Side-chain replacements in a minibinder against a DUF3168 domain-containing protein

The target is a DUF3168 domain-containing protein from Chloroflexota.

Target sequence: MFRSALTALSNLSVSGVSVNYDIDTVPDIIHRGQLPALLVLPIEPQPAGEGFEVIGFADGIKTMTYTVTHLLLVAPSAAGNGVKSHLPDLIDLIDNYFMALAASVTLGGALMEPARVHVEPGVFTYGETDYIGCAFRHVWMVQI

Starting binder sequence: MEILKAGENMLEAEFPRQDVSFREALRAAARNRGLDEDEDIEDIAMSSTVDWDAEGDKATLTIYFLN

Modelled complex:
């Protein structure tokens, strides 16, 4: 279930993205010809009770939230005329990401309900390079 | 797109599930703040959240402005 959700996320087909890396093959270095790229970052469980309450629908049933980051990298931040020259492309890619996710809001049924997705455009360091991009932070609810 | 709430530092909009548009919401936010929709979109620092209905055909996009 959880690994199926990660696999579905890495298999999203987003128009304009050259590579959506498999969770098992995320590179140390992204070659410029592979941009724009999507990659899944390590998972961090959220503490129970922080804006979420565990509700038992039957005896012993509990849920937990996880935040999974799907990081979109568009271009090195030093490339071209800086950050502003890449914003129109970034906005188009965010819209394309929404279109792809809308077609699979439960990631093919791997999630109990559609994730809440935090969308944070900005500059992100991957390896030793800063990239213009967007973090899509998925809040997943899973049954434990 | 239907604007559900607009404030000085946020906009909340509802979309058909498959038509969620970050660009359209940003243009609406610029209009609401009296800014040039095409030029000022590129200068707006923002953070947002998108929620699709579990069983419905709608999604809600909320944008928070950072400046």
């Amino acid at each position: 279930m959880f690994r199926s959700a990660l696999t579905a996320l890495s298999n999203l087909s987003v128009s304009g993205v050259s590579v959506n890396y498999d969770i098992d093959t995320v590179p140390d270095i992204i070659h410029r010809g592979q941009l724009p790229a999507l990659l899944v970052l390590p998972i961090e469980p959220q503490p129970a009770g922080e804006g979420f309450e565990v509700i038992g629908f039957a005896d012993g049933i509990k849920t937990m939230t996880y935040t999974v980051t799907h990081l979109l990298l568009v271009a090195p931040s030093a490339a071209g005329n800086g950050v502003k020259s890449h914003l129109p492309d970034l906005i188009d890619l965010i819209d394309n990401y929404f279109m792809a996710l809308a077609a699979s809001v439960t990631l093919g049924g791997a999630l109990m309900e559609p994730a809440r997705v935090h969308v944070e455009p900005g500059v992100f360091t991957y390896g030793e390079t800063d990239y213009i991009g967007c973090a899509f932070r998925h809040v997943w609810m899973v049954q434990i | 797109m239907e604007i559900l709430k607009a404030g000085e530092n946020m906009l909340e909009a509802e979309f058909p599930r498959q038509d969620v548009s970050f660009r359209e919401a940003l243009r609406a936010a610029a209009r609401n703040r009296g800014l040039d929709e095409d030029e000022d979109i590129e200068d707006i620092a923002m953070s947002s959240t998108v929620d699709w209905d579990a069983e419905g055909d709608k999604a809600t996009l909320t944008i928070y402005f950072l400046n």

All structures and effects described here are computed rather than measured, and real binding may differ.

The first design makes the replacement D51Y, and one would expect it to bind about as tightly as the baseline, which is the starting binder. Asp51, on the binder's third strand, forms a salt bridge with the target's Arg116. Tyrosine gives up the charge but still lies against the arginine, so the salt bridge appears dispensable. The baseline stays.

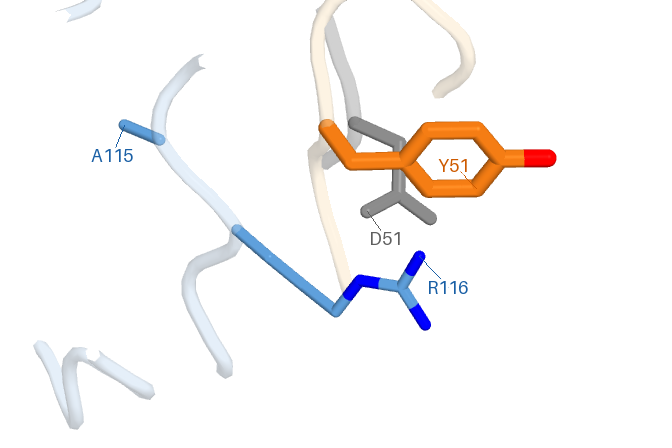
Close-up of D51Y near the target's Ala115 and Arg116, with the old side chain gray, the new one orange and target residues blue. Throughout, dashed lines are the polar contacts of just the one model drawn; only those that persist from model to model count as bonds in the text.

With S48I and V50D together, interaction with the target is predicted to be disfavoured. Both positions lie on the same binder strand and keep their backbone hydrogen bonds to the target's Val119 and Val117. Ile48 adds nonpolar contacts, but Asp50 loses valine's packing on Val117 and sets a charge beside the target's Phe98. Burying a carboxylate is usually costly, although either replacement could be responsible. Neither is kept.

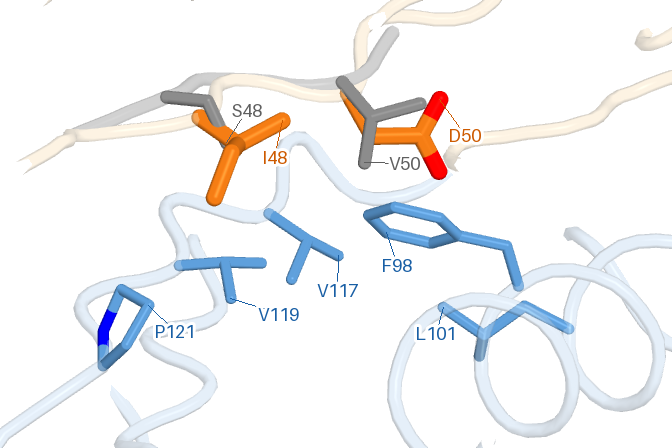
V50D and S48I with the target's Phe98, Leu101, Val117, Val119 and Pro121.

For Q18V versus the baseline, predicted binding is weaker. This binder loop position only grazes the target's Ala102, whether as glutamine or valine. The binder's Trp52 loses contact with the target's Phe98, but that also happens with D51Y at no cost, so the contacts leave the result unexplained.

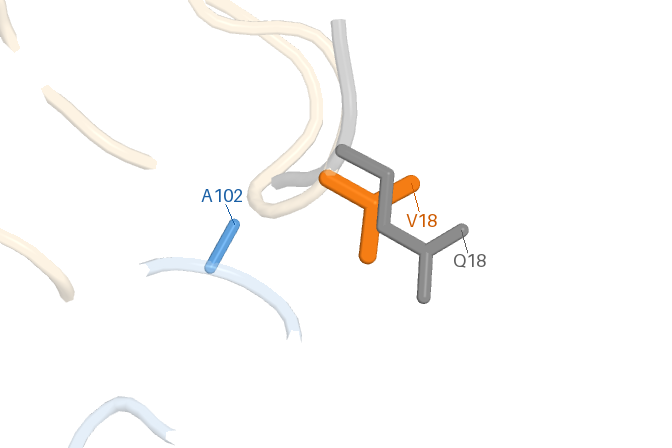
Q18V beside the target's Ala102.

One would expect a design combining R23F, E42I and D51Q to bind much as the baseline does. In the binder's first helix, Phe23 keeps arginine's contact with the target's Ile91 but loses its salt bridge to Asp92 and its hydrogen bond to the Pro88 backbone. In the second helix, Ile42 still touches the target's Leu87 but no longer Pro88. Gln51 hydrogen-bonds to the target's Arg116 in place of the salt bridge. These charges seem negotiable, unless gains and losses cancel, and the baseline stands.

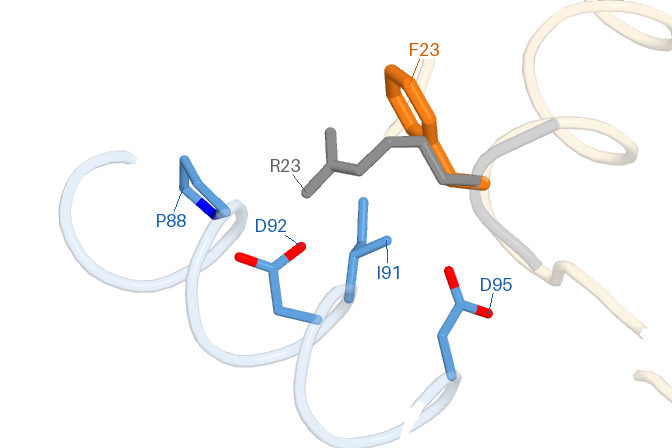
R23F with the target's Pro88, Ile91, Asp92 and Asp95.

Under I41A, the modelled interaction is essentially unaffected. Ile41, in the binder's second helix, only brushes the target's Ile91, and alanine makes no lasting contact. Neighbouring Glu42 now reaches Ile91, which may cover the small loss. The replacement is not adopted.

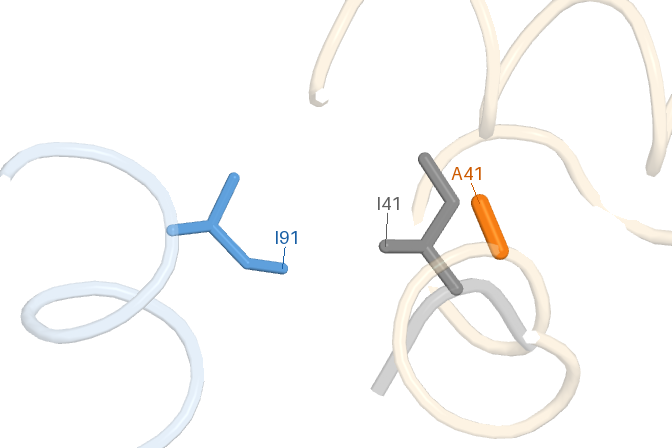
I41A near the target's Ile91.

Setting E42D, D51I and A54V against the baseline gives far weaker predicted binding. The original binder residues rest on the target's Leu87 and Pro88 (Glu42), Arg116 (Asp51) and Pro114 (Ala54). The variant cannot be placed reliably on the target, so there are no new contacts to read and no single replacement to blame. All are dropped.

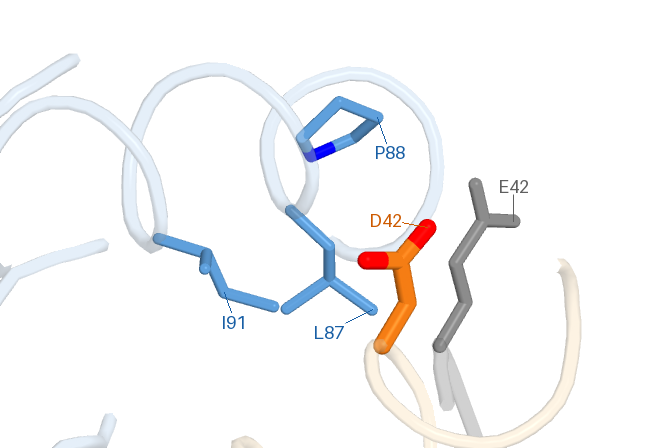
E42D with the target's Leu87, Pro88 and Ile91.

For S48I on its own, one would expect weaker binding than the baseline's. Isoleucine preserves serine's backbone hydrogen bond to the target's Val119 and adds packing against Val119 and Pro121. Extra contact is thus no guarantee of improvement: a larger side chain may disturb how the two strands sit together. This replacement could also explain some of the earlier loss alongside V50D.

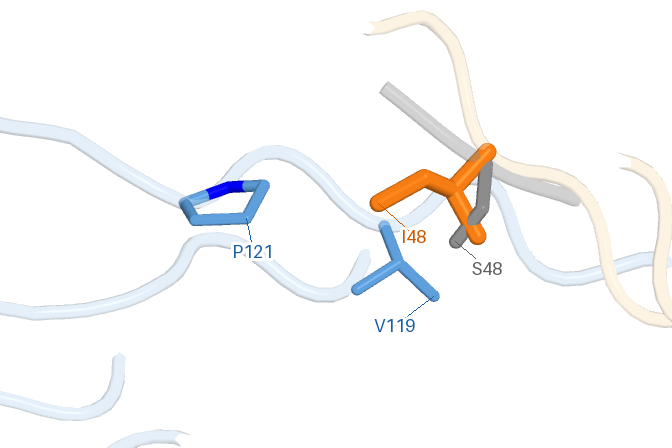
S48I with the target's Val119 and Pro121.

When I41F is paired with S48D, the interaction is predicted to be disfavoured. The binder's Phe41 makes fuller contact with the target's Ile91, while Asp48 keeps the backbone bond and presses on the target's Val119. A charge suits that nonpolar neighbour poorly, and the side chain again outgrows serine, though the two replacements cannot be judged separately. The baseline is retained.

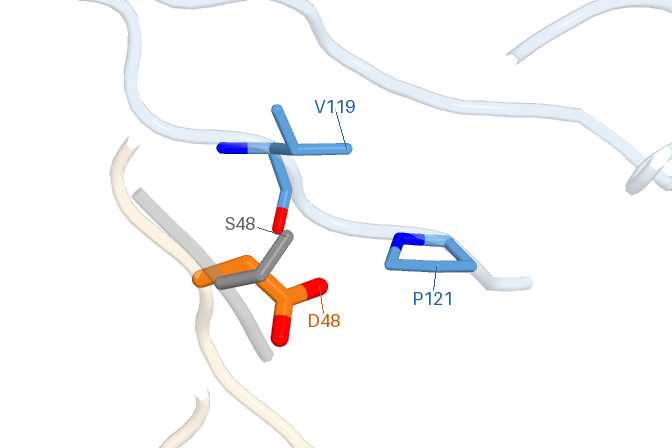
S48D with the target's Val119 and Pro121.

L26Q with E42D, compared with the baseline, is weaker in the prediction. Leu26 in the binder's first helix lies against the target's Ile91, which polar glutamine hardly reaches. The shorter Asp42 holds the target's Leu87 but lets go of Pro88. Both replacements uncover parts of one hydrophobic patch, a plausible cause of the loss, and both are discarded.

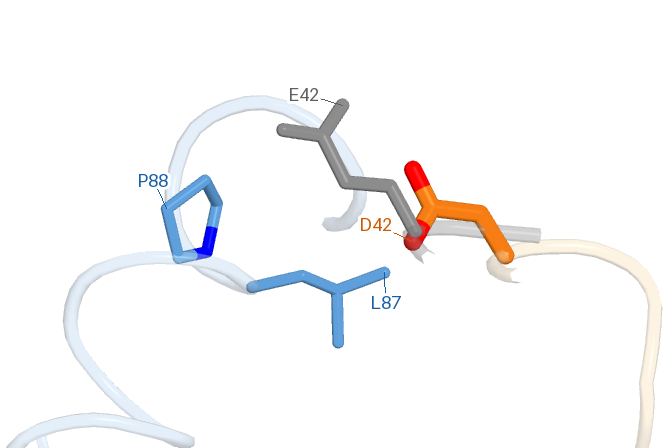
E42D beside the target's Leu87 and Pro88.

One would expect Q18E with D51S to bind about as tightly as the baseline. The binder's Glu18 remains marginal to the target's Ala102. Ser51 touches the target's Arg116 without a salt bridge, and the adjacent Trp52 gains a backbone hydrogen bond to the target's Ala115. Position 51 again looks permissive, but the baseline does not change.

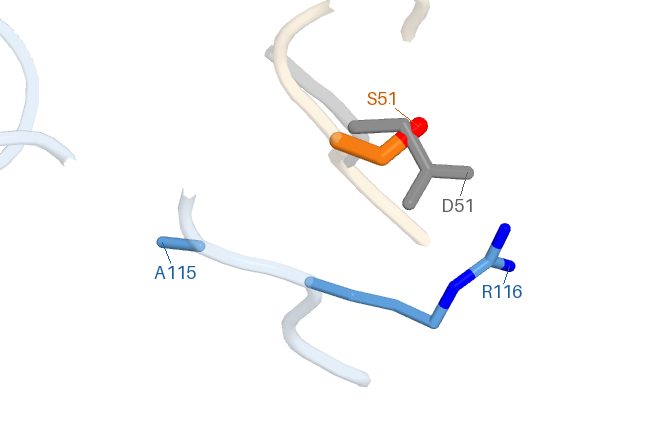
D51S with the target's Ala115 and Arg116.

Under F22Y, S48Q and L61K together, the computed interaction is disfavoured. The binder shifts, though Tyr22 in its first helix retains phenylalanine's contacts with the target's Ile91, Ile94, Asp95 and Phe98. Gln48 loses the backbone bond to the target's Val119, Val50 loses its bond to Val117, and Lys61 on the fourth strand brings a charged side chain against Phe98. Broken strand pairing is a likely cause, but it cannot be assigned to one replacement. None is kept.

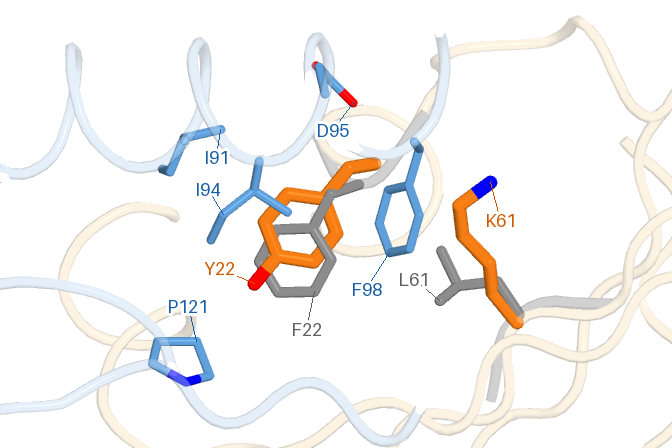
F22Y and L61K with the target's Ile91, Ile94, Asp95, Phe98 and Pro121.

D43P versus the baseline comes out equivalent in predicted binding. Asp43, in the binder's second helix, forms a salt bridge with the target's Lys84, whereas proline settles against Leu87 and Ile91. Nonpolar contact seems to compensate for the lost ion pair without surpassing it, so Asp43 stays.

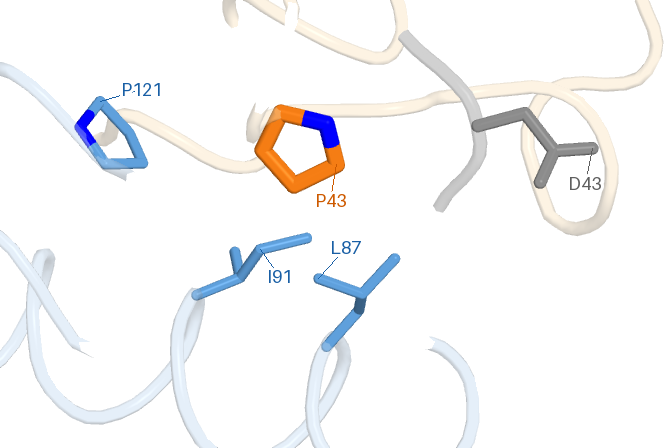
D43P with the target's Leu87, Ile91 and Pro121, the old binder laid onto the new pose.

With F22Y and R23Q, one would expect much weaker binding than with the baseline. The binder's Phe22 and Arg23 normally share the target's Ile91, and Arg23 pairs with Asp92. Tyrosine adds a hydroxyl and glutamine removes the charge, but no dependable bound arrangement emerges to show what happens. Since an earlier design tolerates losing Arg23, the missing salt bridge is an incomplete explanation. The pair is set aside.

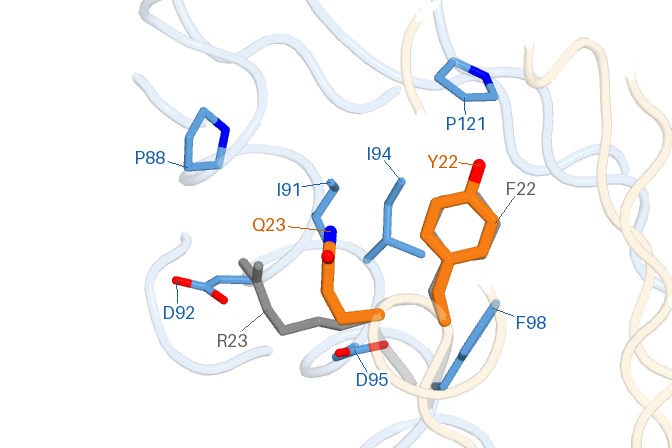
F22Y and R23Q laid onto the earlier design's pose, with the target's Pro88, Ile91, Asp92, Ile94, Asp95, Phe98 and Pro121.

Under R17E, interaction with the target is predicted to be disfavoured. From a binder loop, Arg17 hydrogen-bonds to the backbone of the target's Ala102 and leans on Val105. Glutamate is shorter and cannot donate that bond, and it scarcely reaches Ala102. This probably accounts for the loss, and arginine remains.

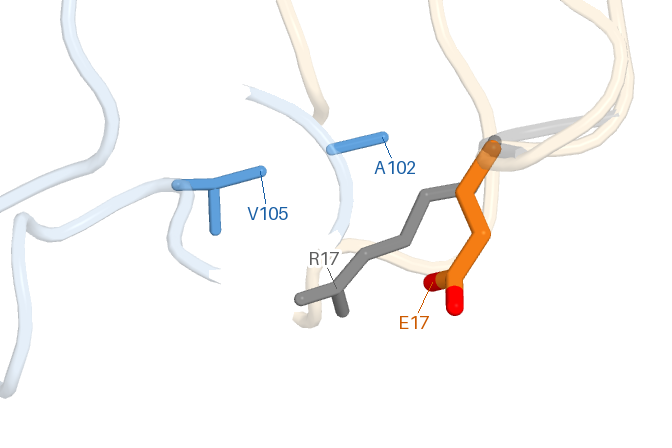
R17E near the target's Ala102 and Val105.

P16K, A45M and W52F together, versus the baseline, give far stronger predicted binding. The binder's Lys16, like the proline before it, stays clear of the target. Ala45 also makes no steady contact, but Met45 extends from the second helix onto the target's Leu87, Leu90, Ile91 and Pro121, a hydrophobic surface well suited to its flexible side chain.

The binder also shifts. Phe52 keeps tryptophan's contacts with the target's Phe98 and Leu101, leaves Ala102 and Val105, and both packs against Val117 and bonds to its backbone. The binder's Arg17 swings toward the target's Asp95, Phe98 and Met99. Better hydrophobic filling and a reseated strand may both contribute, though no replacement is tested alone. All three enter the new baseline.

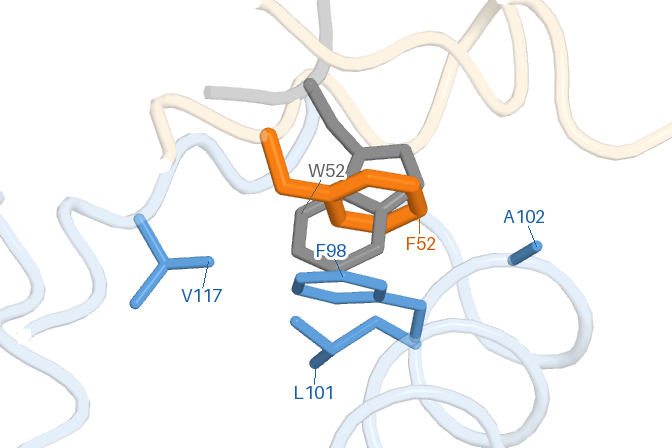
W52F with the target's Phe98, Leu101, Ala102 and Val117, the old binder laid onto the new pose.

One would expect D53E to bind more tightly than this baseline. Either acid, on the binder's third strand, only skims the target's Ala115 and Arg116. The visible changes lie elsewhere: the binder's Arg17 leaves its salt bridge with the target's Asp95 and returns to Ala102 and Val105, while Val20 regains the target's Phe98. The benefit may be indirect, since the local contacts do not explain it. Glu53 is carried forward.

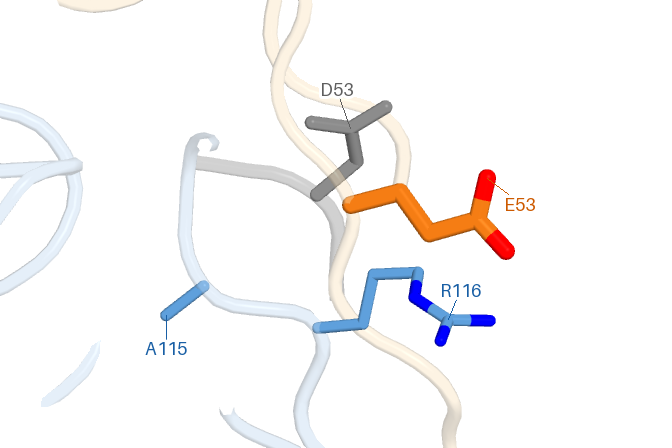
D53E beside the target's Ala115 and Arg116.

With N32H and A59I added, the modelled interaction is favoured. Position 32 in the binder's first helix makes no steady target contact as either residue. On the fourth strand, isoleucine reaches the target's Ala102, which alanine did not. That added nonpolar contact is the likelier explanation, although an indirect effect of His32 remains possible. Both join the baseline.

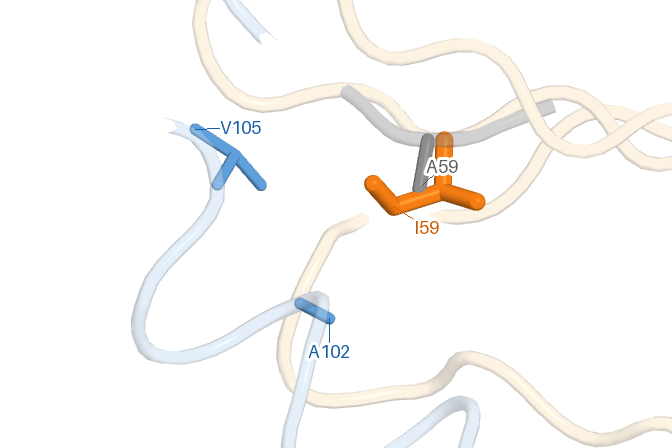
A59I near the target's Ala102 and Val105.

For F22S, L26I and E42M against the baseline, predicted binding is far weaker. The binder's Ser22 hydrogen-bonds to the target's Asp95 and still touches Phe98, but abandons Ile91 and Ile94. Ile26 also largely withdraws from Ile91. Met42 adds contact there while keeping the target's Leu87 and Pro88, apparently too little to compensate. Losing the aromatic ring is a reasonable suspect, though it is not isolated. The baseline is unchanged.

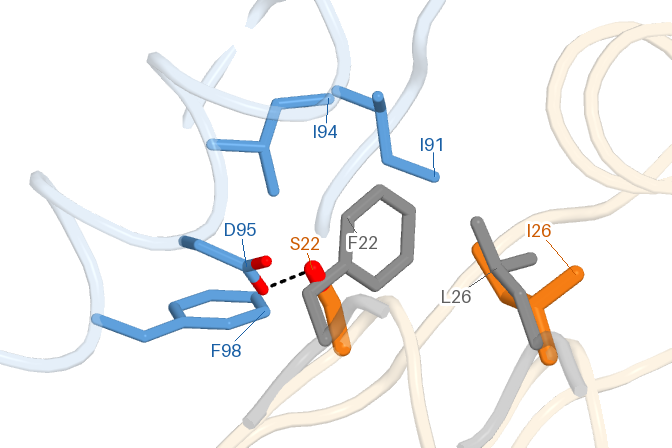
F22S and L26I with the target's Ile91, Ile94, Asp95 and Phe98.

For F22Y alone, one would expect binding about as tight as the baseline's. The binder's Tyr22 loses the target's Ile91 but keeps Ile94, Phe98 and Asp95, including the backbone hydrogen bond. Either ring seems adequate here, suggesting that the earlier losses with tyrosine depend on its accompanying replacements or the older baseline. Phe22 stays.

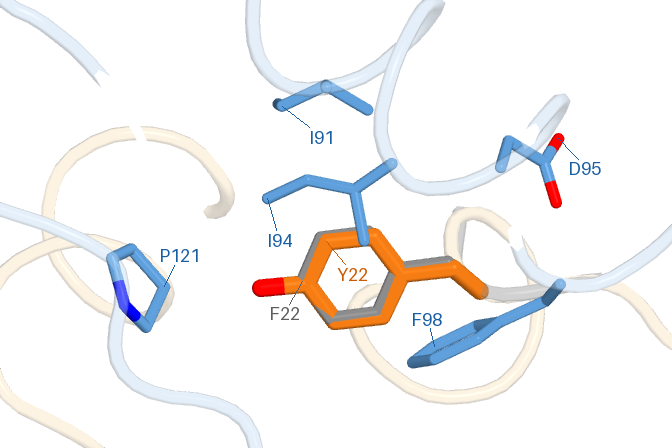
F22Y with the target's Ile91, Ile94, Asp95, Phe98 and Pro121.

The best design overall carries P16K, N32H, A45M, W52F, D53E and A59I. It is predicted to bind far better than the starting binder, with a confidently modelled interface.

Final binder sequence: MEILKAGENMLEAEFKRQDVSFREALRAAARHRGLDEDEDIEDIMMSSTVDFEAEGDKITLTIYFLN

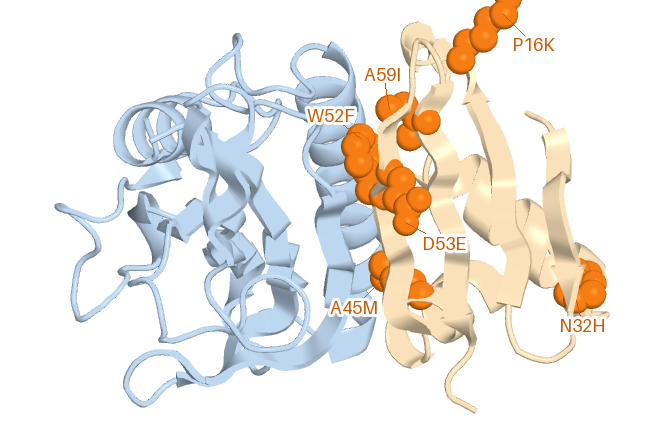
The whole final complex, with the target pale blue, the binder pale orange and side chains that differ from the start as orange spheres.

The predictions favour a binder that covers the target's hydrophobic helical face and pairs with the neighbouring strand. On the binder, this means an aromatic ring at 22 against Ile94 and Phe98, leucine at 26 against Ile91, and a long nonpolar side chain such as Met45 over Leu87, Leu90, Ile91 and Pro121. Phe52 and Ile59 extend the coverage toward Leu101 and Ala102, though they and Met45 are supported only in combinations. The binder's Val50 and Phe52 supply backbone hydrogen bonds to the target's Val119 and Val117. Arginine is preferred to glutamate at binder position 17, and glutamate to aspartate at 53.

The salt bridges to the target's Lys84 and Arg116 appear optional. The predictions argue against enlarging the binder's Ser48, at least in the starting pose, and against valine at 18. More tentatively, they discourage shortening Glu42, placing charges against the target's Phe98 or Val119, and exchanging the binder's nonpolar residues at 22 and 26 for serine or glutamine.